# Mutating a nanobody against a CENP-V/GFA domain protein

The starting design was a 113-residue nanobody (VHH) modelled against a CENP-V/GFA domain-containing protein from the Asgard group, possibly a single domain of it.

Target: MVDITINYLDCCDKPSLYTVKVIYESNHDLESLRICRNCGAYWFYRFHEYVSFYGDDDITVWYSPLTKDEAERIENAEDRPELSFLKNRESFMEDSQGVKKVKGQPDFPWS

Starting nanobody: QVQLQESGGGLVQAGGSLRLSCAASGNTAGLYAMGWYRQAPGKEREFVAAINYYGSTDYADSVKGRFTISRDNAKNTVYLQMNSLKPEDTAVYYCASLTRDYWGQGTQVTVSS

The two are predicted to dock like this:
């Protein structure tokens, strides 16, 4: 399956990611290993839906670049892999306010 | 689970227009990135258009300028406005979750000369 073009990623001129492996999924979370179909760069993708008592839900997605070795470890893992190596990885975050670069995934429980 | 139901297909003359709809339900992660694919008889299924939750879009080169994808997040519905239709656009059109490989049942579009 092909994801859409994600123009704000920086791996190539037309980043277009597809899912290699779903790492984790819950009602409000999705984590996946993705690869750019156009340049072969690997990305760790996280989706999170923030649900509040007052009904102001928000969706945030993060894209963290991976090395090939990191992607292979994630792909070959039998269970959800340890991800703390991404804690300080410069990443792209998109939410209702737009897109920005962040360090890691700020609301992710790394440890 | 994601459930997808297409509607709006039919028979139309070349140069005409149709608007397809995809009513979606399910967990929000599976609805973040949605798209349309199509399959003509004897051919492989091909990408047509995609849209994410925040409105970013992508199109196959063969439909750029003629087709427009949009979505209404409040209704969980994705639309494909198809203008300037050609006989080559004849296919079964499938709505898809691009995140989780969920597919609708498909709706037939037939463009006659």
């Amino acid at each position: 399956m092909v994801d859409i073009t994600i123009n704000y990623l920086d791996c190539c001129d037309k980043p277009s990611l597809y899912t290699v492996k779903v790492i984790y999924e819950s009602n409000h979370d999705l984590e996946s290993l993705r690869i750019c179909r156009n340049c072969g760069a690997y990305w760790f993708y996280r989706f999170h839906e923030y649900v509040s008592f007052y009904g102001d839900d928000d969706i945030t997605v993060w894209y963290s670049p991976l090395t090939k070795d990191e992607a292979e470890r994630i792909e070959n893992a039998e269970d959800r892999p340890e991800l703390s190596f991404l804690k300080n990885r410069e990443s792209f975050m998109e939410d209702s306010q737009g897109v920005k670069k962040v360090k890691g995934q700020p609301d992710f429980p790394w440890s | 689970q994601v459930q997808l139901q297409e509607s709006g297909g039919g028979l139309v003359q070349a140069g005409g227009s149709l608007r397809l709809s995809c009513a979606a339900s399910g967990n929000t992660a599976g609805l973040y990135a949605m798209g349309w694919y199509r399959q003509a008889p004897g051919k492989e299924r091909e990408f047509v258009a995609a849209i994410n939750y925040y409105g970013s879009t992508d199109y196959a080169d063969s439909v750029k300028g003629r087709f427009t994808i949009s979505r209404d997040n409040a209704k969980n519905t994705v639309y494909l406005q198809m203008n300037s239709l050609k006989p080559e656009d004849t296919a079964v059109y499938y709505c898809a979750s691009l995140t989780r490989d969920y597919w609708g049942q498909g709706t037939q579009v037939t463009v006659s000369s």

All structures and binding outcomes here came from computer prediction, not measurement. Residues are numbered sequentially along each chain, without an antibody numbering scheme.

The nanobody's CDR1 lay across strands bearing target L30, F47, E49, I59 and V61. In CDR2, Y54 sat against target E94, D95 and S96, while R100 in CDR3 formed a salt bridge with target E25. Framework and CDR residues also met the target's N-terminal segment. Each design below was built on the reference, meaning the best design up to that point, and compared with it.

## 1. S97D

S97D was predicted to impair binding severely. The CDR3 serine had only grazed target M1, and with aspartate the nanobody could not be placed reliably. So faint a contact does not explain the loss, but the site may lack room for a larger, charged group.

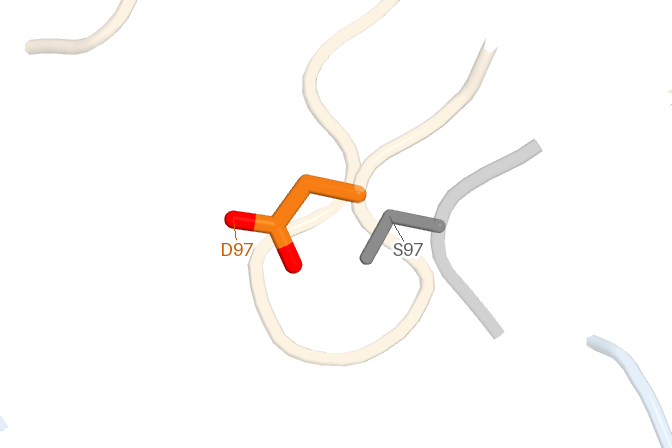
S97D, with the old side chain gray and the new one orange; target residues, blue in close-ups, are too distant to appear here. In every panel, a dashed line is a polar contact in that particular model; the text goes by what most predictions agree on, which may be fewer bonds.

## 2. T28N+S56N+T99D

T28N+S56N+T99D was predicted to improve binding. N28 kept threonine's hydrogen bond to target E49 but gave up packing against target F47 and I59. N56 gained a hydrogen bond to target E94, and D99 turned a glancing contact into a salt bridge with target R34. These polar pairings plausibly helped, though no single mutation could be credited. All three were carried into the new reference.

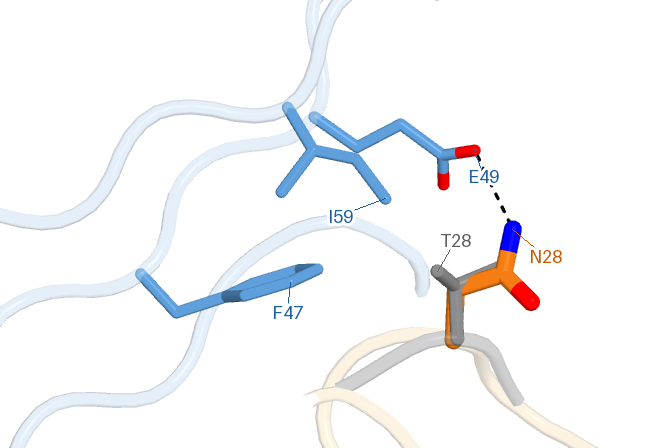
T28N beside target F47, E49 and I59.

## 3. S97V

With S97V, predicted affinity was far lower. Serine's light touch on target M1 gave way to no dependable binding position. Valine is uncharged, so side-chain size or shape seems a likelier common problem here than charge.

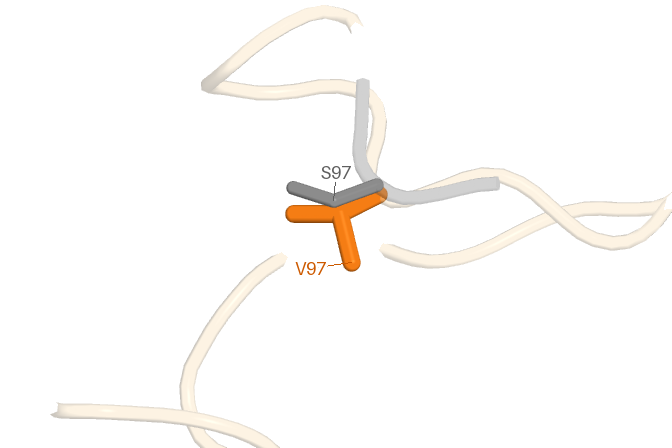
S97V, with no target residue near enough to draw.

## 4. Y54F+D58Y+R100Q

The predicted effect of Y54F+D58Y+R100Q was strongly negative. F54 still packed against target E94, D95 and S96, but lost tyrosine's hydrogen bonds to the backbone of target I59 and S96. Y58 traded hydrogen bonds with target T5 for packing on target I4. Q100 reduced the salt bridge with target E25 to a hydrogen bond. Any of these polar losses could have contributed.

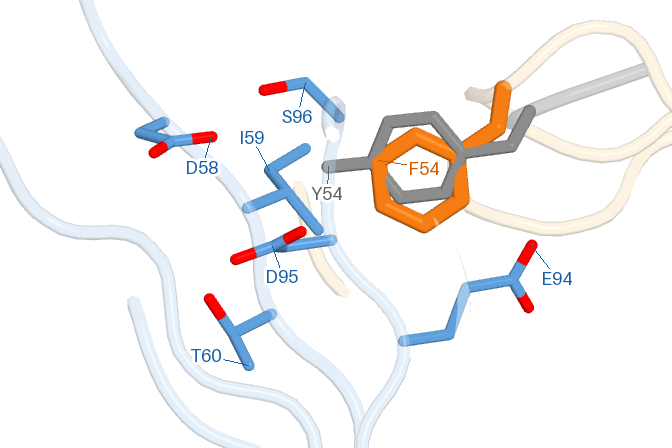
Y54F among target D58, I59, T60, E94, D95 and S96.

## 5. N28V+N52V+S97V

N28V+N52V+S97V gave much lower predicted affinity. V28 could not hydrogen-bond to target E49, V52 packed on target I4, and V97 made no lasting contact. The nanobody's L98 and W103 also left target M1. S97V had been damaging alone and could account for the result.

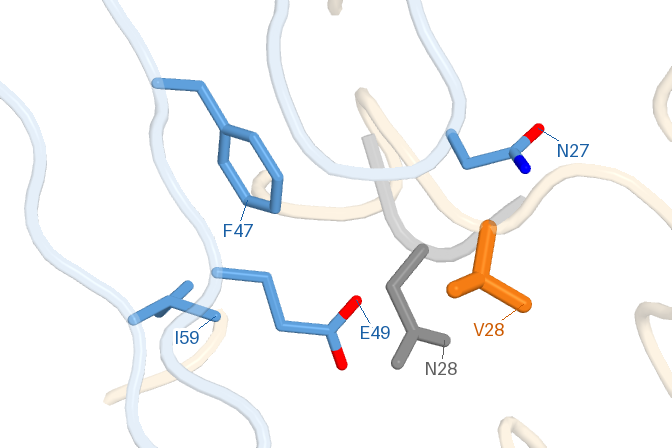
N28V near target N27, F47, E49 and I59.

## 6. G30R

G30R was predicted to impair binding. Glycine had made no persistent contact, whereas arginine formed salt bridges with target E49 and D57 and packed on target I59. However, the nanobody's N28 lost target E49, and its A29 lost target F47. The arginine may have unsettled CDR1 by more than its charge pairing repaid.

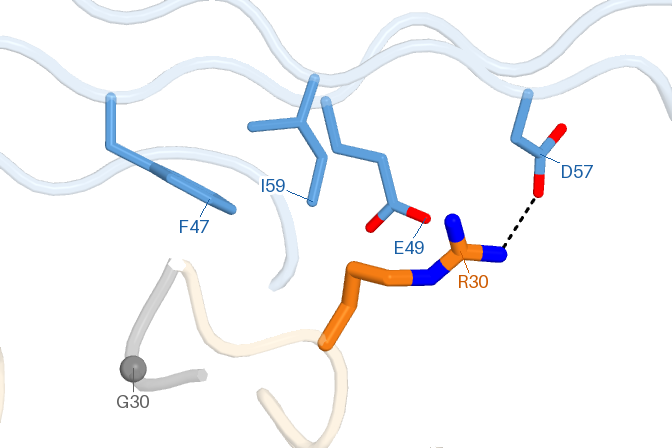
G30R with target F47, E49, D57 and I59, the old binder overlaid on the new pose.

## 7. S97W+D99K+R100K

For S97W+D99K+R100K, the predicted effect was strongly negative, and no reliable complex emerged. K99 put a positive charge where aspartate had paired with target R34, and K100 shortened the side chain that had reached target E25. Tryptophan also enlarged the sensitive position 97, so the causes could not be separated.

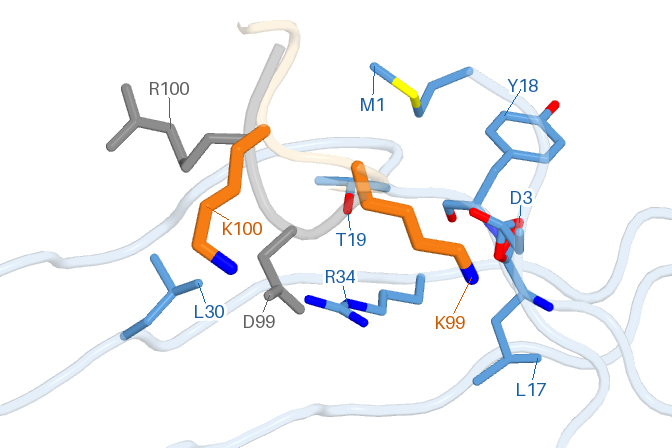
R100K and D99K overlaid on the reference pose, near target residues including T19, L30 and R34.

## 8. N27L

N27L lowered predicted affinity sharply. The nanobody's asparagine had rested against the target's own N27, and the leucine variant found no convincing placement. That modest contact explains little, although a polar side chain may suit this edge of the interface or support the shape of CDR1.

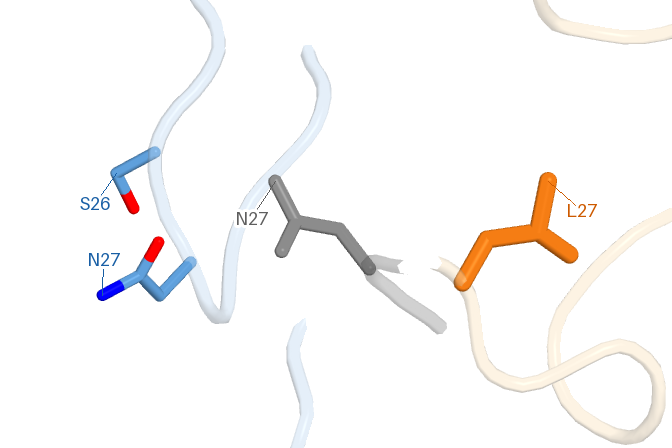
N27L overlaid on the reference pose beside target S26 and N27.

## 9. N52T

Predicted affinity was higher with N52T. Asparagine had brushed target I4 and E94, and threonine only brushed target I4 and I6. Nearby, the nanobody's A33 gained packing on target I4, and its D58 packed on target T5 and formed a salt bridge with target K14. Its Y37, F47 and A50 lost interactions with target V2 or I4. The benefit was probably indirect, arising from a resettled target N-terminus. This design became the reference.

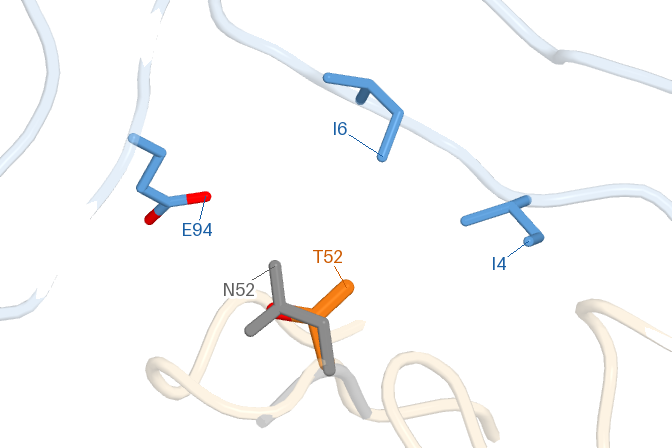
N52T near target I4, I6 and E94.

## 10. Y54D

Y54D was predicted to impair binding greatly, leaving no trustworthy pose. Tyrosine had hydrogen-bonded to the backbone of target I59 and S96 while packing on both and on target E94 and D95. Aspartate probably lacked the reach, and its charge would be unwelcome beside these acidic residues.

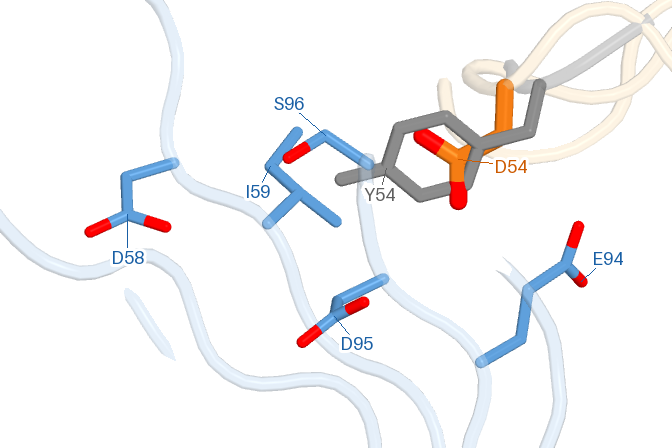
Y54D with target D58, I59, E94, D95 and S96.

## 11. Y53I

The predicted effect of Y53I was negative. Tyrosine had packed on target I59, which isoleucine scarcely reached, and the nanobody's Y32 lost its contact with that residue too. A broad ring apparently covered this hydrophobic spot better than a short, branched chain.

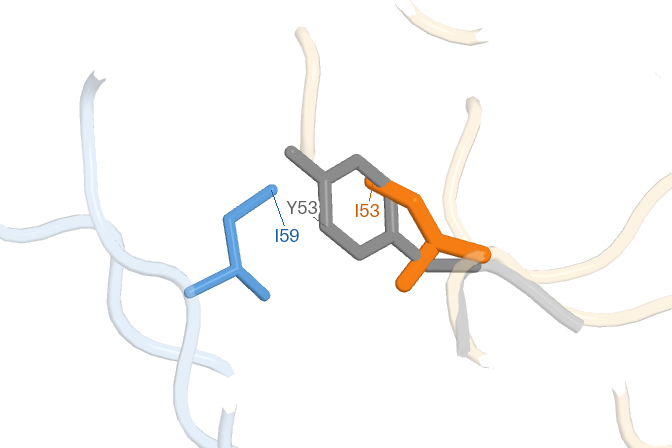
Y53I next to target I59.

## 12. N56Y

N56Y gave lower predicted affinity. In this reference, asparagine merely skimmed target N7, whereas tyrosine packed on target Y8 and E94. The added contact does not explain the decline, though crowding the carboxylate of target E94 might carry a cost.

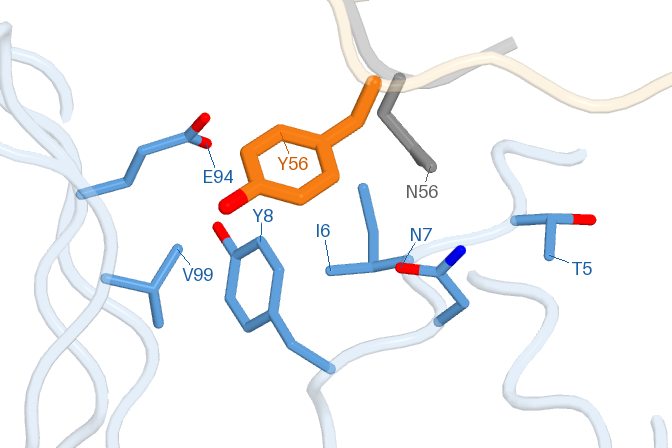
N56Y among target T5, I6, N7, Y8, E94 and V99.

## 13. N28I

N28I left predicted affinity essentially unchanged. Isoleucine gave up the hydrogen bond to target E49 but packed on target F47 as well as E49. The nanobody's N27 and Y54 gained hydrogen bonds to target E25 and D58, respectively. Gains and losses seemed to balance, and the reference kept N28.

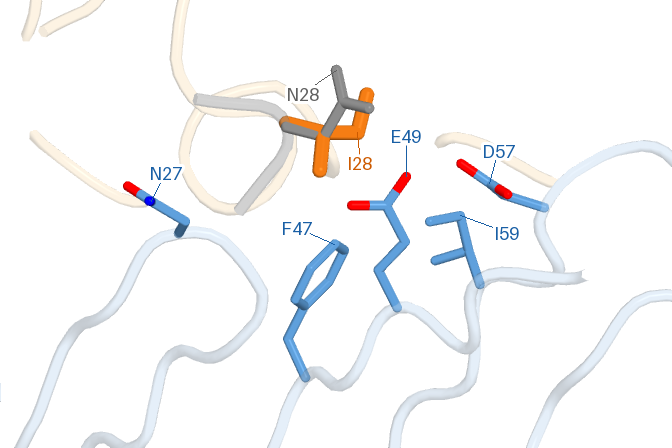
N28I beside target N27, F47, E49, D57 and I59.

## 14. N28I+N56S+R100A

N28I+N56S+R100A was predicted to impair binding markedly. I28 packed on target F47, E49 and I59, while neither S56 nor A100 held a contact. Because N28I alone was neutral and N56 had hardly engaged the target, the likeliest cause was losing R100's salt bridge to target E25 and packing on target L30. R100A was not tested alone, however.

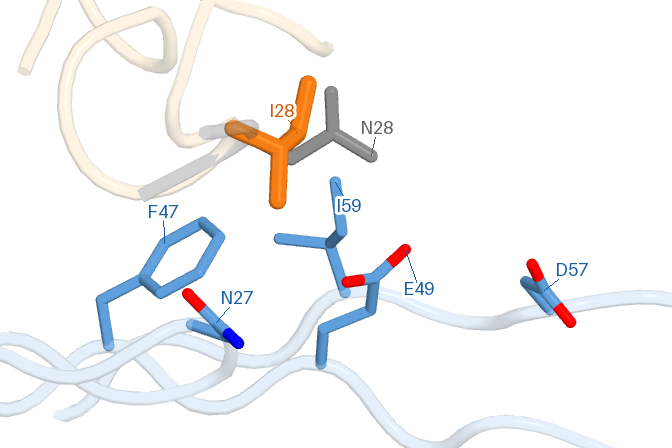
N28I, in the combined design, with target N27, F47, E49, D57 and I59.

## 15. Y54K

With Y54K, predicted affinity was much lower. Lysine kept a backbone hydrogen bond to target I59 and packed on target E94 and D95, but lost target S96. The nanobody's R100 also slipped off target L30. With both charges faring poorly, the site seemed to need tyrosine's shape and hydroxyl more than a complementary charge.

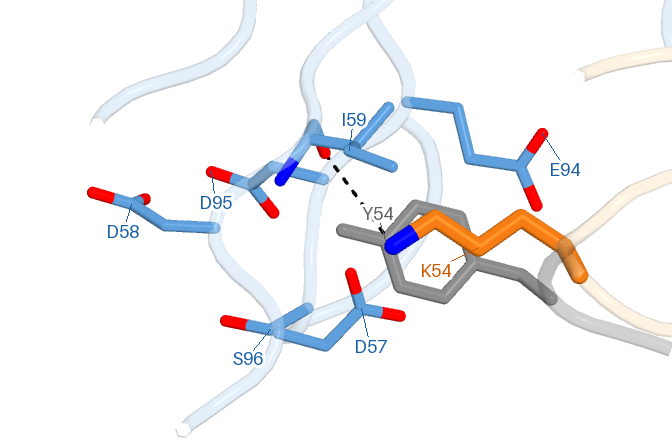
Y54K among target D57, D58, I59, E94, D95 and S96.

## 16. A29W+Y32L+L98I

A29W+Y32L+L98I had a large negative predicted effect. W29 kept target F47 and reached target S26, N27 and L30, while the nanobody's N27 lost its hydrogen bond to the target S26 backbone. L32 packed on target Y45 and F47 but lost tyrosine's packing on target I59 and V61 and its hydrogen bond to target E94. I98 kept target V2 but lost I4. Extra bulk at position 29 evidently did not compensate, although the individual effects remained unknown.

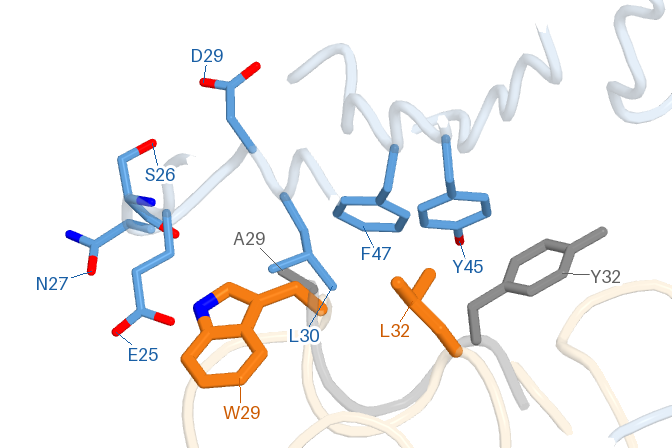
Y32L and A29W near target residues including S26, N27, L30, Y45 and F47.

## The resulting nanobody

The best design overall carried T28N+N52T+S56N+T99D. Its predicted affinity was far higher than that of the starting design, and its interface was modelled with moderate confidence.

Final nanobody: QVQLQESGGGLVQAGGSLRLSCAASGNNAGLYAMGWYRQAPGKEREFVAAITYYGNTDYADSVKGRFTISRDNAKNTVYLQMNSLKPEDTAVYYCASLDRDYWGQGTQVTVSS

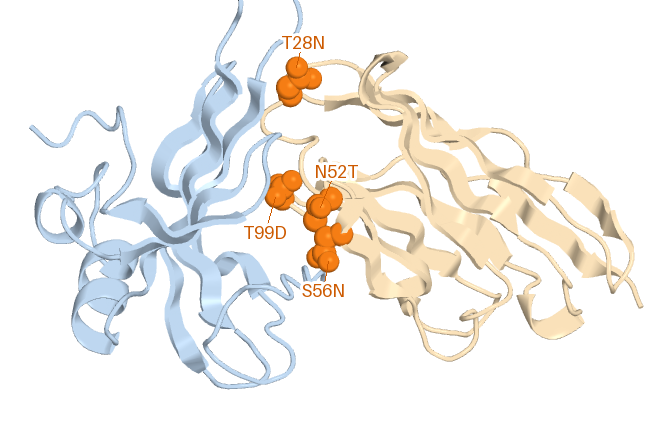
The final complex, with the target pale blue, the nanobody pale orange and side chains that differ from the start as orange spheres.

## What this target asks of a binder

The predictions favored aromatic residues around target I59: Y53 for packing, and Y54 for packing and backbone hydrogen bonds at target I59 and S96. Y32 linked target F47, I59 and V61 to E94, though it was only replaced alongside other mutations.

Salt bridges from the nanobody's D58, D99 and R100 to target K14, R34 and E25, respectively, also marked the best design, but none of these positions was tested alone. Hydrophobic A33, Y37, L98 and W103 held target V2 and I4.

Elsewhere on the nanobody, the predictions favored compact residues: N27, G30, T52, N56 and especially S97. Position 28 accepted asparagine or isoleucine. They argued against enlarging positions 30, 56 or 97, putting leucine at 27, or placing a charge at 54, even where a substitution added contacts.